A phenylalanine on one helix of the target, a MEDS domain-containing protein from Microbacterium, sits in a cluster of aromatic and other greasy side chains supplied by a 65-residue helical minibinder.

Target sequence: MTDVWADISSEFLHFYPRGRRLLAVAGANAERSRQAADDLLSALTASGQQVVREHSPDGDEVELRAAVTAFREGPKSDDILLVSGPSALLGERARGMWNYAVWQLAGDEPPHTVAGSIVDVTDPAHPARRFADYCALPSSYGA

Starting binder: NVSEEQKEELLSRLKEIIEERADEEEARFVFYMVKYYFEKWVSYGYSFEEIEKMLYKFVENRLNR

A model of the two together, with the target as the first chain:
């Protein structure tokens, strides 16, 4: 059985091995994003990473930008800021904040192709990675 | 099922597209990601046609962020 969160953690660290890095977990359901991000946090911690963990229940851009700016301006480190929240985290105004993003979905929820990885968590005991390919972002997500 | 000739032709086309639209540093990074995903998607059993479509979409999305 492939551990999806370990796979994503390894991919993220492969592309972004050093520095103060920003990582988002988003989806249509913000609480599910929080739970998925806690699983990703566990994988990152198991890989020896220092993670600052935040949850944005409403994806408010002003609050997000303030937190991201404060983190980016912090002292030099290899810390990761991991933020979970609703689809707004990958909206047009916020998507540029992150080095890498994970989109979690369940059931018939559509993928978000801006994300570097997509995880189907319909069965939370068996999360499965889906690769975004050529699906367009549904208009309802406010791209 | 992907030949080396198919791979090199696709990567060369994507590199050219990326280099026309991004500065030198960003182009190197995006092309590095293209090579990574190509190999990953081959290992997952995607056909060349599927990989080609996915990589073009990836590059479009990445360069338009």
């Amino acid at each position: 059985m492939t551990d999806v969160w370990a796979d994503i953690s390894s991919e993220f660290l492969h592309f972004y091995p050093r520095g103060r890095r920003l990582l988002a977990v988003a989806g249509a359901n913000a609480e599910r994003s929080r739970q998925a991000a806690d699983d990703l946090l566990s994988a990152l911690t198991a890989s020896g990473q220092q993670v600052v963990r935040e949850h944005s229940p409403d994806g408010d851009e002003v609050e997000l930008r303030a937190a991201v700016t404060a983190f980016r301006e912090g002292p030099k480190s290899d810390d990761i800021l991991l933020v979970s929240g609703p689809s707004a985290l990958l909206g047009e105004r916020a998507r540029g904040m992150w080095n890498y993003a994970v989109w979690q979905l369940a059931g018939d929820e559509p993928p978000h192709t801006v994300a570097g990885s997509i995880v189907d968590v319909t069965d939370p005991a068996h999360p499965a990675r889906r690769f975004a390919d050529y699906c367009a972002l549904p208009s309802s997500y406010g791209a | 099922n992907v030949s080396e000739e198919q791979k090199e032709e696709l990567l060369s086309r994507l590199k050219e597209i990326i280099e026309e639209r991004a500065d030198e540093e960003e182009a190197r990074f995006v092309f590095y990601m293209v090579k990574y995903y190509f190999e990953k998607w081959v290992s997952y059993g995607y056909s060349f046609e599927e990989i080609e479509k996915m990589l073009y979409k990836f590059v479009e999305n990445r360069l338009n962020r």

Nothing here is measured in a lab: both the structures and the effects of each change are computed predictions.

That phenylalanine is target F15, and around it lie F29, Y32, M33, Y36 and Y37 of the binder's second helix. Further along, binder K40 forms salt bridges with target D7 and E11, and joins binder W41 and Y44 against target F131. The binder's third helix reaches target Y134 and T113. Each step changes the binder, starting from the best version so far, called the working design.

## Step 1: F29H

Q: Does F29H make this binder stickier to the target?

A: No, it is predicted to be about equally sticky. In the second helix, histidine rests against target F15 and Y16 just as phenylalanine does, which suggests that a smaller, more polar ring serves equally well here. The working design stays as it is.

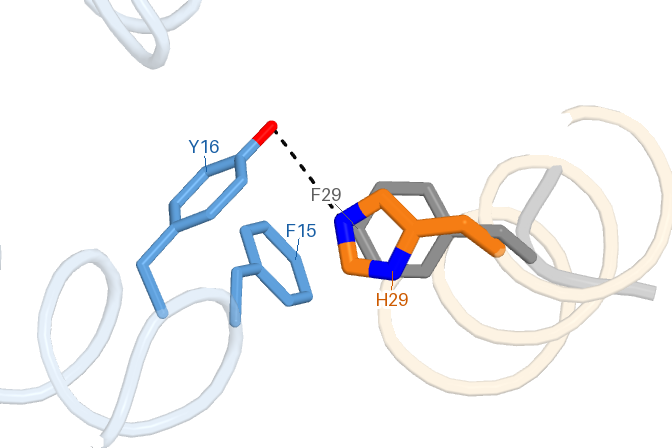
F29H beside target F15 and Y16, with the old side chain gray, the new one orange and the target's residues blue. Here and below, any dashes link polar atoms that lie close in one sampled model; the text goes by what most predictions agree on, which may be fewer bonds.

## Step 2: F29H/Y32F

Q: Can you tell me if F29H/Y32F compromises binding?

A: It doesn't; it strengthens predicted binding. Binder position 32 gives up its hydrogen bond to target H14 but still lies against H14 and F15, while binder H29 keeps the contacts of F29. Since F29H alone is neutral, Y32F is the likely source of the gain, perhaps because a hydroxyl costs more to pull out of water than its bond repays. Both changes carry forward.

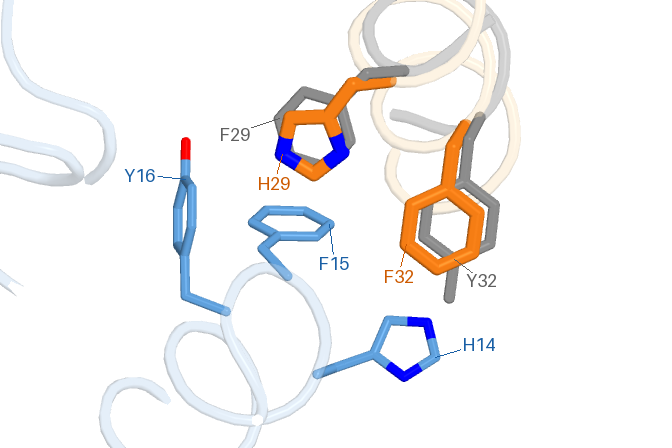
Y32F and F29H with target H14, F15 and Y16.

## Step 3: Y46I

Q: What does Y46I do to the binder's affinity for the target?

A: It lowers the predicted affinity. Binder Y46, in the loop after the second helix, leans on target F131, whereas isoleucine finds no lasting contact. Its shorter side chain, branched next to the backbone, may be the wrong shape to reach that ring. The change is dropped.

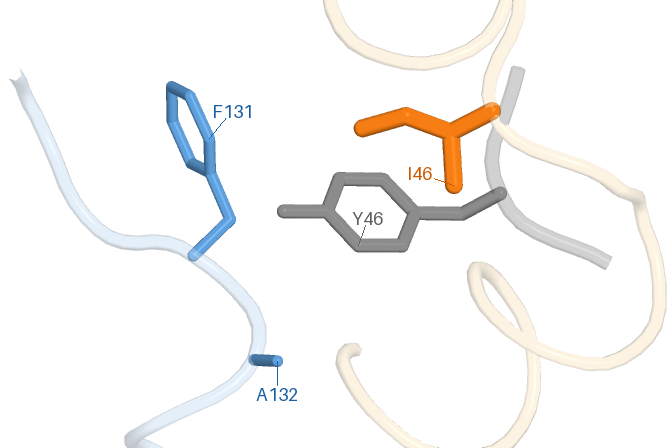
Y46I with target F131 and A132.

## Step 4: Y37T/R65Y

Q: Could you say whether Y37T/R65Y is favourable for binding?

A: No, it is computed to be highly unfavourable. In the working design, binder Y37 hydrogen-bonds to target E11 and presses on E11 and F15, while the binder's terminal R65 bonds to the backbone of target R95 and W98. The variant cannot be placed reliably, so its contacts are unknown. Threonine may be too short, or tyrosine a poor substitute for arginine's hydrogen-bond donors. Neither is kept.

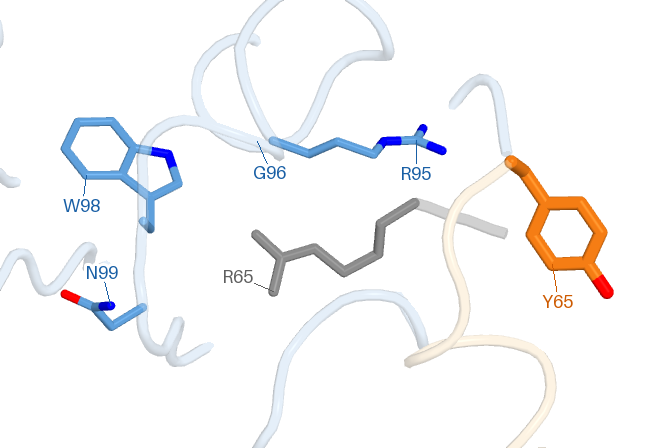
R65Y, overlaid on the working design's pose, with target R95, G96, W98 and N99.

## Step 5: Y36R/K57R

Q: Is the binder stickier with Y36R/K57R?

A: No, it is predicted to be far less sticky. Binder Y36 bonds to target E11 and lies across E11, H14 and F15, and binder K57 touches target Y134. No trustworthy arrangement emerges for the variant. Losing so central a ring is a plausible cause, although this step does not separate the changes. Both are discarded.

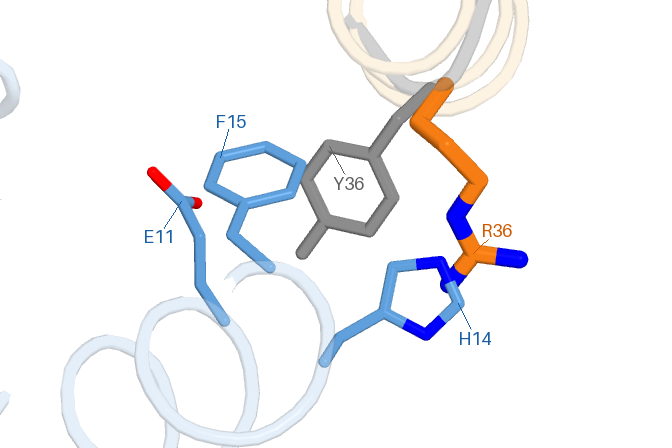
Y36R, overlaid on the working design's pose, with target E11, H14 and F15.

## Step 6: Y37I/W41Y

Q: Does Y37I/W41Y compromise binding?

A: Yes, modelled binding is compromised. Binder I37 still touches target F15 but, lacking a hydroxyl, loses the bond to E11. Binder Y41 meets target F131 as tryptophan does. Elsewhere, binder H29 and R62 gain bonds to the backbone of target F15 and N99, respectively, while binder M54 leaves target F131 and binder N61 loses its bond to target T113. The missing E11 bond is a reasonable suspect among these shifts. The pair is set aside.

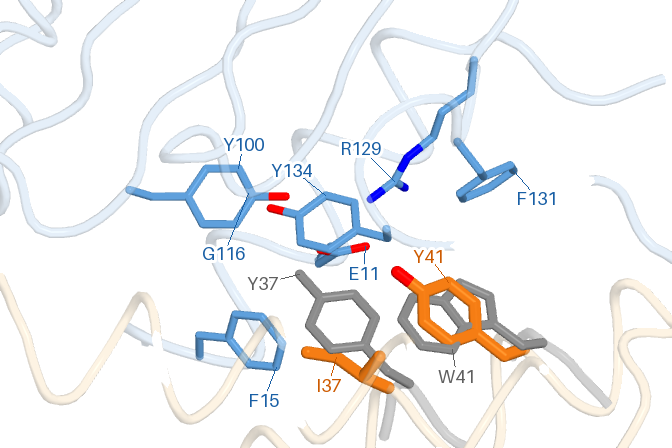
Y37I and W41Y with target residues including E11, F15 and F131.

## Step 7: W41Y/K53R/Y56E/K57R

Q: What happens to affinity with W41Y/K53R/Y56E/K57R?

A: Predicted affinity rises. Binder Y41 stays against target F131. In the third helix, K53R trades a contact with target C135 for a salt bridge to D133, and K57R goes from touching target Y134 to hydrogen-bonding with its backbone. Binder position 56 has no stable contact before or after. Binder M54 loses target Y134, and binder N61 its bond to target T113. Arginine's long reach and multiple donors may suit this loop, but no single change can claim the gain. All four enter the working design.

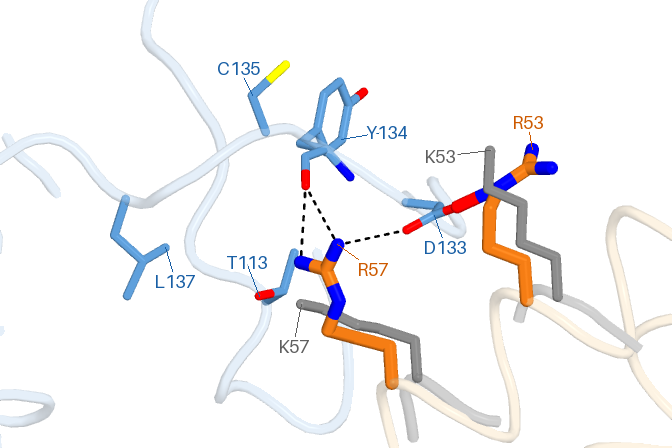
K57R and K53R with target T113, D133, Y134, C135 and L137.

## Step 8: F32Y/M33H/M54Y/R62K

Q: Would you call F32Y/M33H/M54Y/R62K favourable for binding?

A: No, the prediction is strongly unfavourable. Beforehand, binder F32 and M33 both sit against target F15, binder M54 grazes target F131 and D133, and binder R62 bonds to target Y16 and the N99 backbone. The variant's placement is too uncertain to read. Added polarity around F15, extra bulk at 54 or lysine's shorter reach could each contribute. None carries forward.

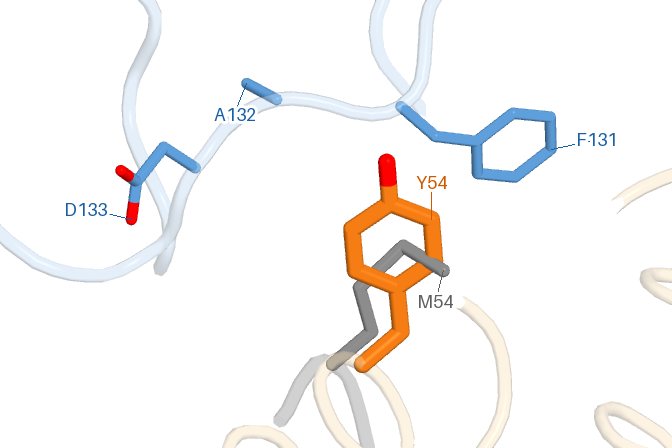
M54Y with target F131, A132 and D133.

## Step 9: Y44H

Q: Does Y44H make the binder stickier?

A: Yes, it is predicted to be stickier. Near the end of the second helix, either ring rests on target F131. Binder M54 picks up a contact with target A132, and binder R53 loses its salt bridge to target D133. A smaller residue may let the neighbourhood settle differently, though the contacts do not clearly explain the gain. H44 joins the working design.

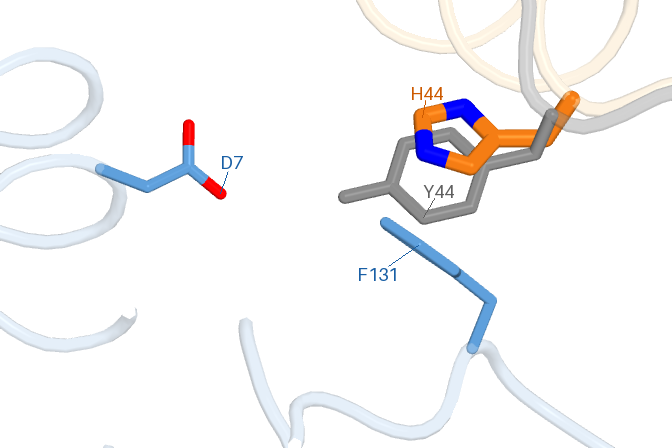
Y44H with target D7 and F131.

## Step 10: E50Y

Q: Can you tell me whether E50Y compromises binding?

A: Yes, predicted binding is badly compromised. Binder E50, in the third helix, lies against target Y134. Tyrosine instead touches target A132 and bonds to the D133 backbone. These contacts do not account for so large a loss, and they show that a new hydrogen bond need not mean a better design. E50 stays.

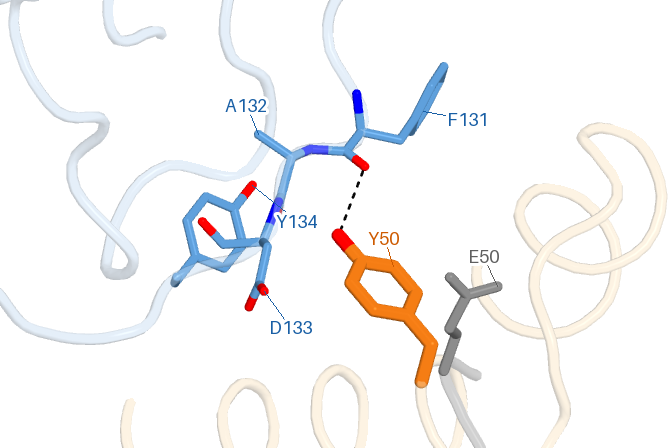
E50Y with target F131, A132, D133 and Y134.

## Step 11: F32V/K40M/N61S/R62S

Q: What does F32V/K40M/N61S/R62S do to affinity?

A: It lowers the computed affinity sharply. In the working design, binder F32 covers target H14 and F15, binder K40 pairs with target D7 and E11, and binder N61 and R62 hydrogen-bond to target T113, Y16 and N99. The variant has no dependable bound structure. Methionine would remove a like charge near target R129 but cannot form salt bridges, and the other replacements are all shorter. Any of these losses could matter, and all four changes are dropped.

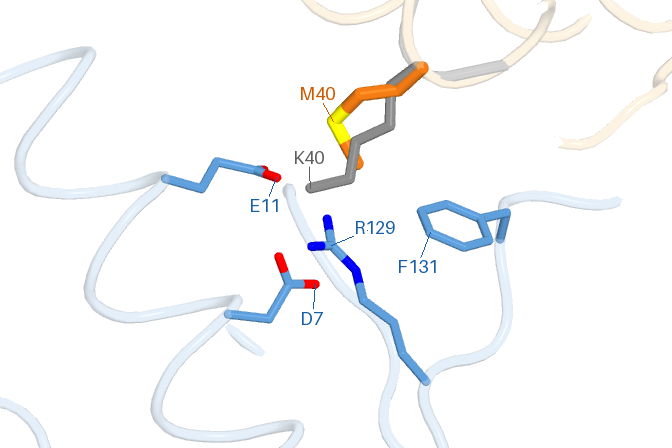
K40M, overlaid on the working design's pose, with target D7, E11, R129 and F131.

## Step 12: H44N

Q: Is H44N a favourable change for binding?

A: It is predicted to be neutral, neither favourable nor harmful. Asparagine touches target F131 as histidine does, so this position seems to accept a compact polar side chain with or without a ring. The working design retains H44.

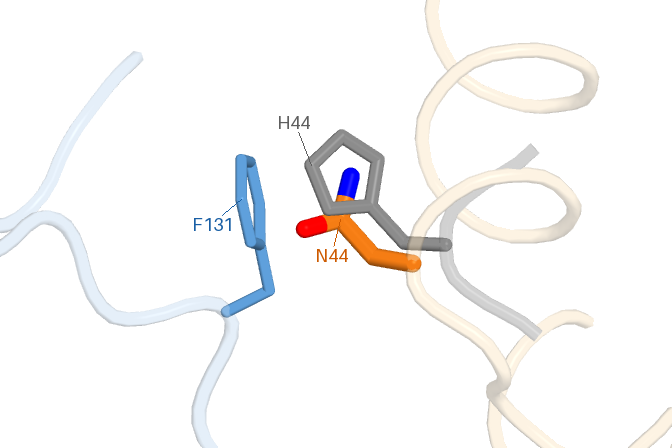
H44N beside target F131.

## Step 13: F32H/E50I

Q: Does F32H/E50I give a stickier binder?

A: No, the modelled binder is much less sticky. Binder H32 stays against target H14 and F15 and adds a hydrogen bond to H14, while position 50 loses target Y134 and finds no regular partner. A polar group at 32 may be costly, as step 2 suggests, and so may losing glutamate at 50, as step 10 suggests. Neither change is adopted.

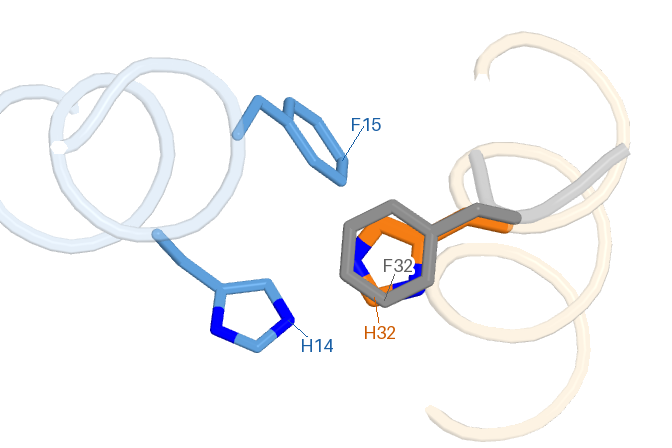
F32H with target H14 and F15.

## Step 14: N61D

Q: Is binding compromised by N61D?

A: Yes, it is expected to weaken. Binder N61, late in the third helix, bonds to the backbone of target T113 and touches V114. Aspartate still bonds to T113, but the backbone bond and the V114 contact disappear. Its charged side chain cannot donate a hydrogen bond as an amide can, which may explain the difference. N61 remains.

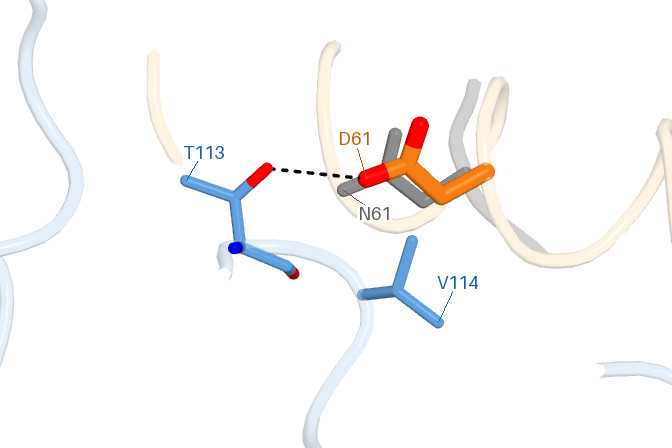
N61D with target T113 and V114.

## Step 15: Y46L

Q: How does Y46L affect affinity for the target?

A: It raises the predicted affinity. Leucine preserves the loop's contact with target F131, which isoleucine loses in step 3. Branching one carbon further from the backbone may let it fit against the ring, although the contacts do not show why it beats tyrosine. L46 carries forward.

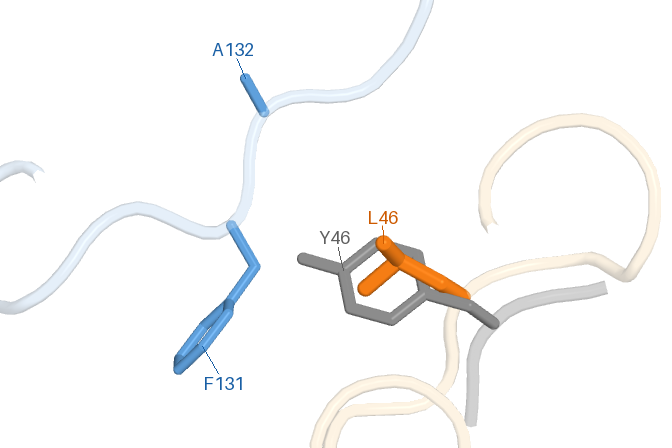
Y46L with target F131 and A132.

## Step 16: N61F

Q: Could you say whether N61F favours binding?

A: No, it is computed to be unfavourable. Phenylalanine lies against target T113 and V114 but cannot make asparagine's hydrogen bond to the T113 backbone. Together with N61D, this suggests that the neutral amide's bond matters here. The change is not kept.

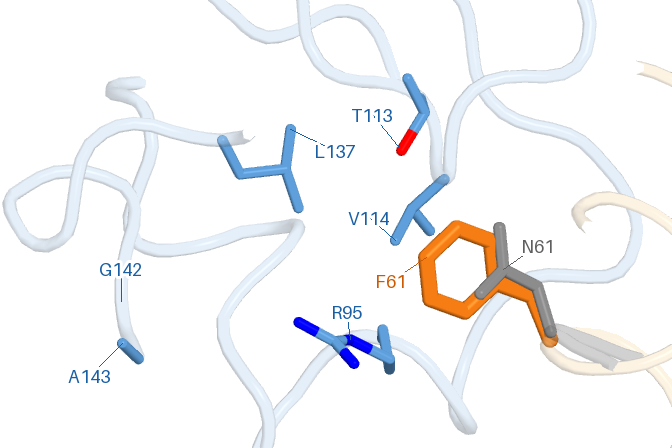
N61F with target residues including R95, T113 and V114.

## What the target wants

The best design overall is that of step 15, carrying F29H/Y32F/W41Y/Y44H/Y46L/K53R/Y56E/K57R. It is predicted to bind far better than the starting binder, with a confidently modelled interface.

Final binder: NVSEEQKEELLSRLKEIIEERADEEEARHVFFMVKYYFEKYVSHGLSFEEIERMLERFVENRLNR

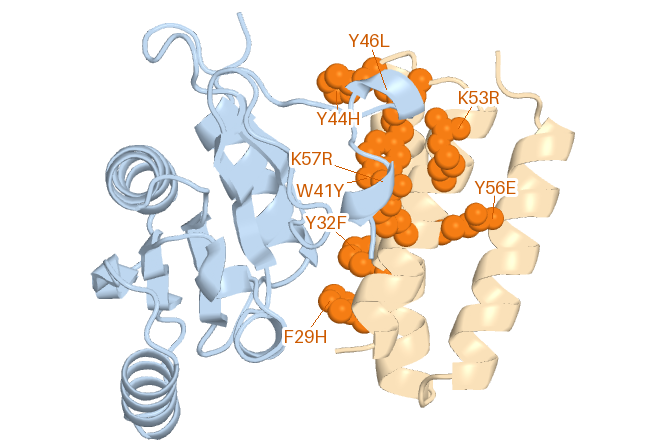
The whole final complex, with the target pale blue, the binder pale orange and side chains that differ from the start as orange spheres.

The predictions favour a binder that covers two target phenylalanines. Around target F15, they favour a plain phenyl ring at binder position 32, alongside M33, Y36 and Y37, with either histidine or phenylalanine at 29. Around target F131, they favour a compact histidine or asparagine at binder position 44 and leucine at 46, supported by M54 and an aromatic residue at 41.

Polar contacts frame these patches. Binder Y36 and Y37 offer hydroxyls to target E11, and binder K40 offers a positive charge to target D7 and E11. Binder N61, R62 and R65 bond to the target backbone at T113, N99 and W98, respectively. Of these, only N61 is tested alone; the case for the others, as for the arginines at 53 and 57, rests on grouped changes.

In the binder, the predictions argue against isoleucine at 46, tyrosine in place of E50, and aspartate or phenylalanine at 61. More tentatively, they discourage polar groups at 32 and any change that strips positions 36, 37 or 40 of their bonds to the target's acidic residues.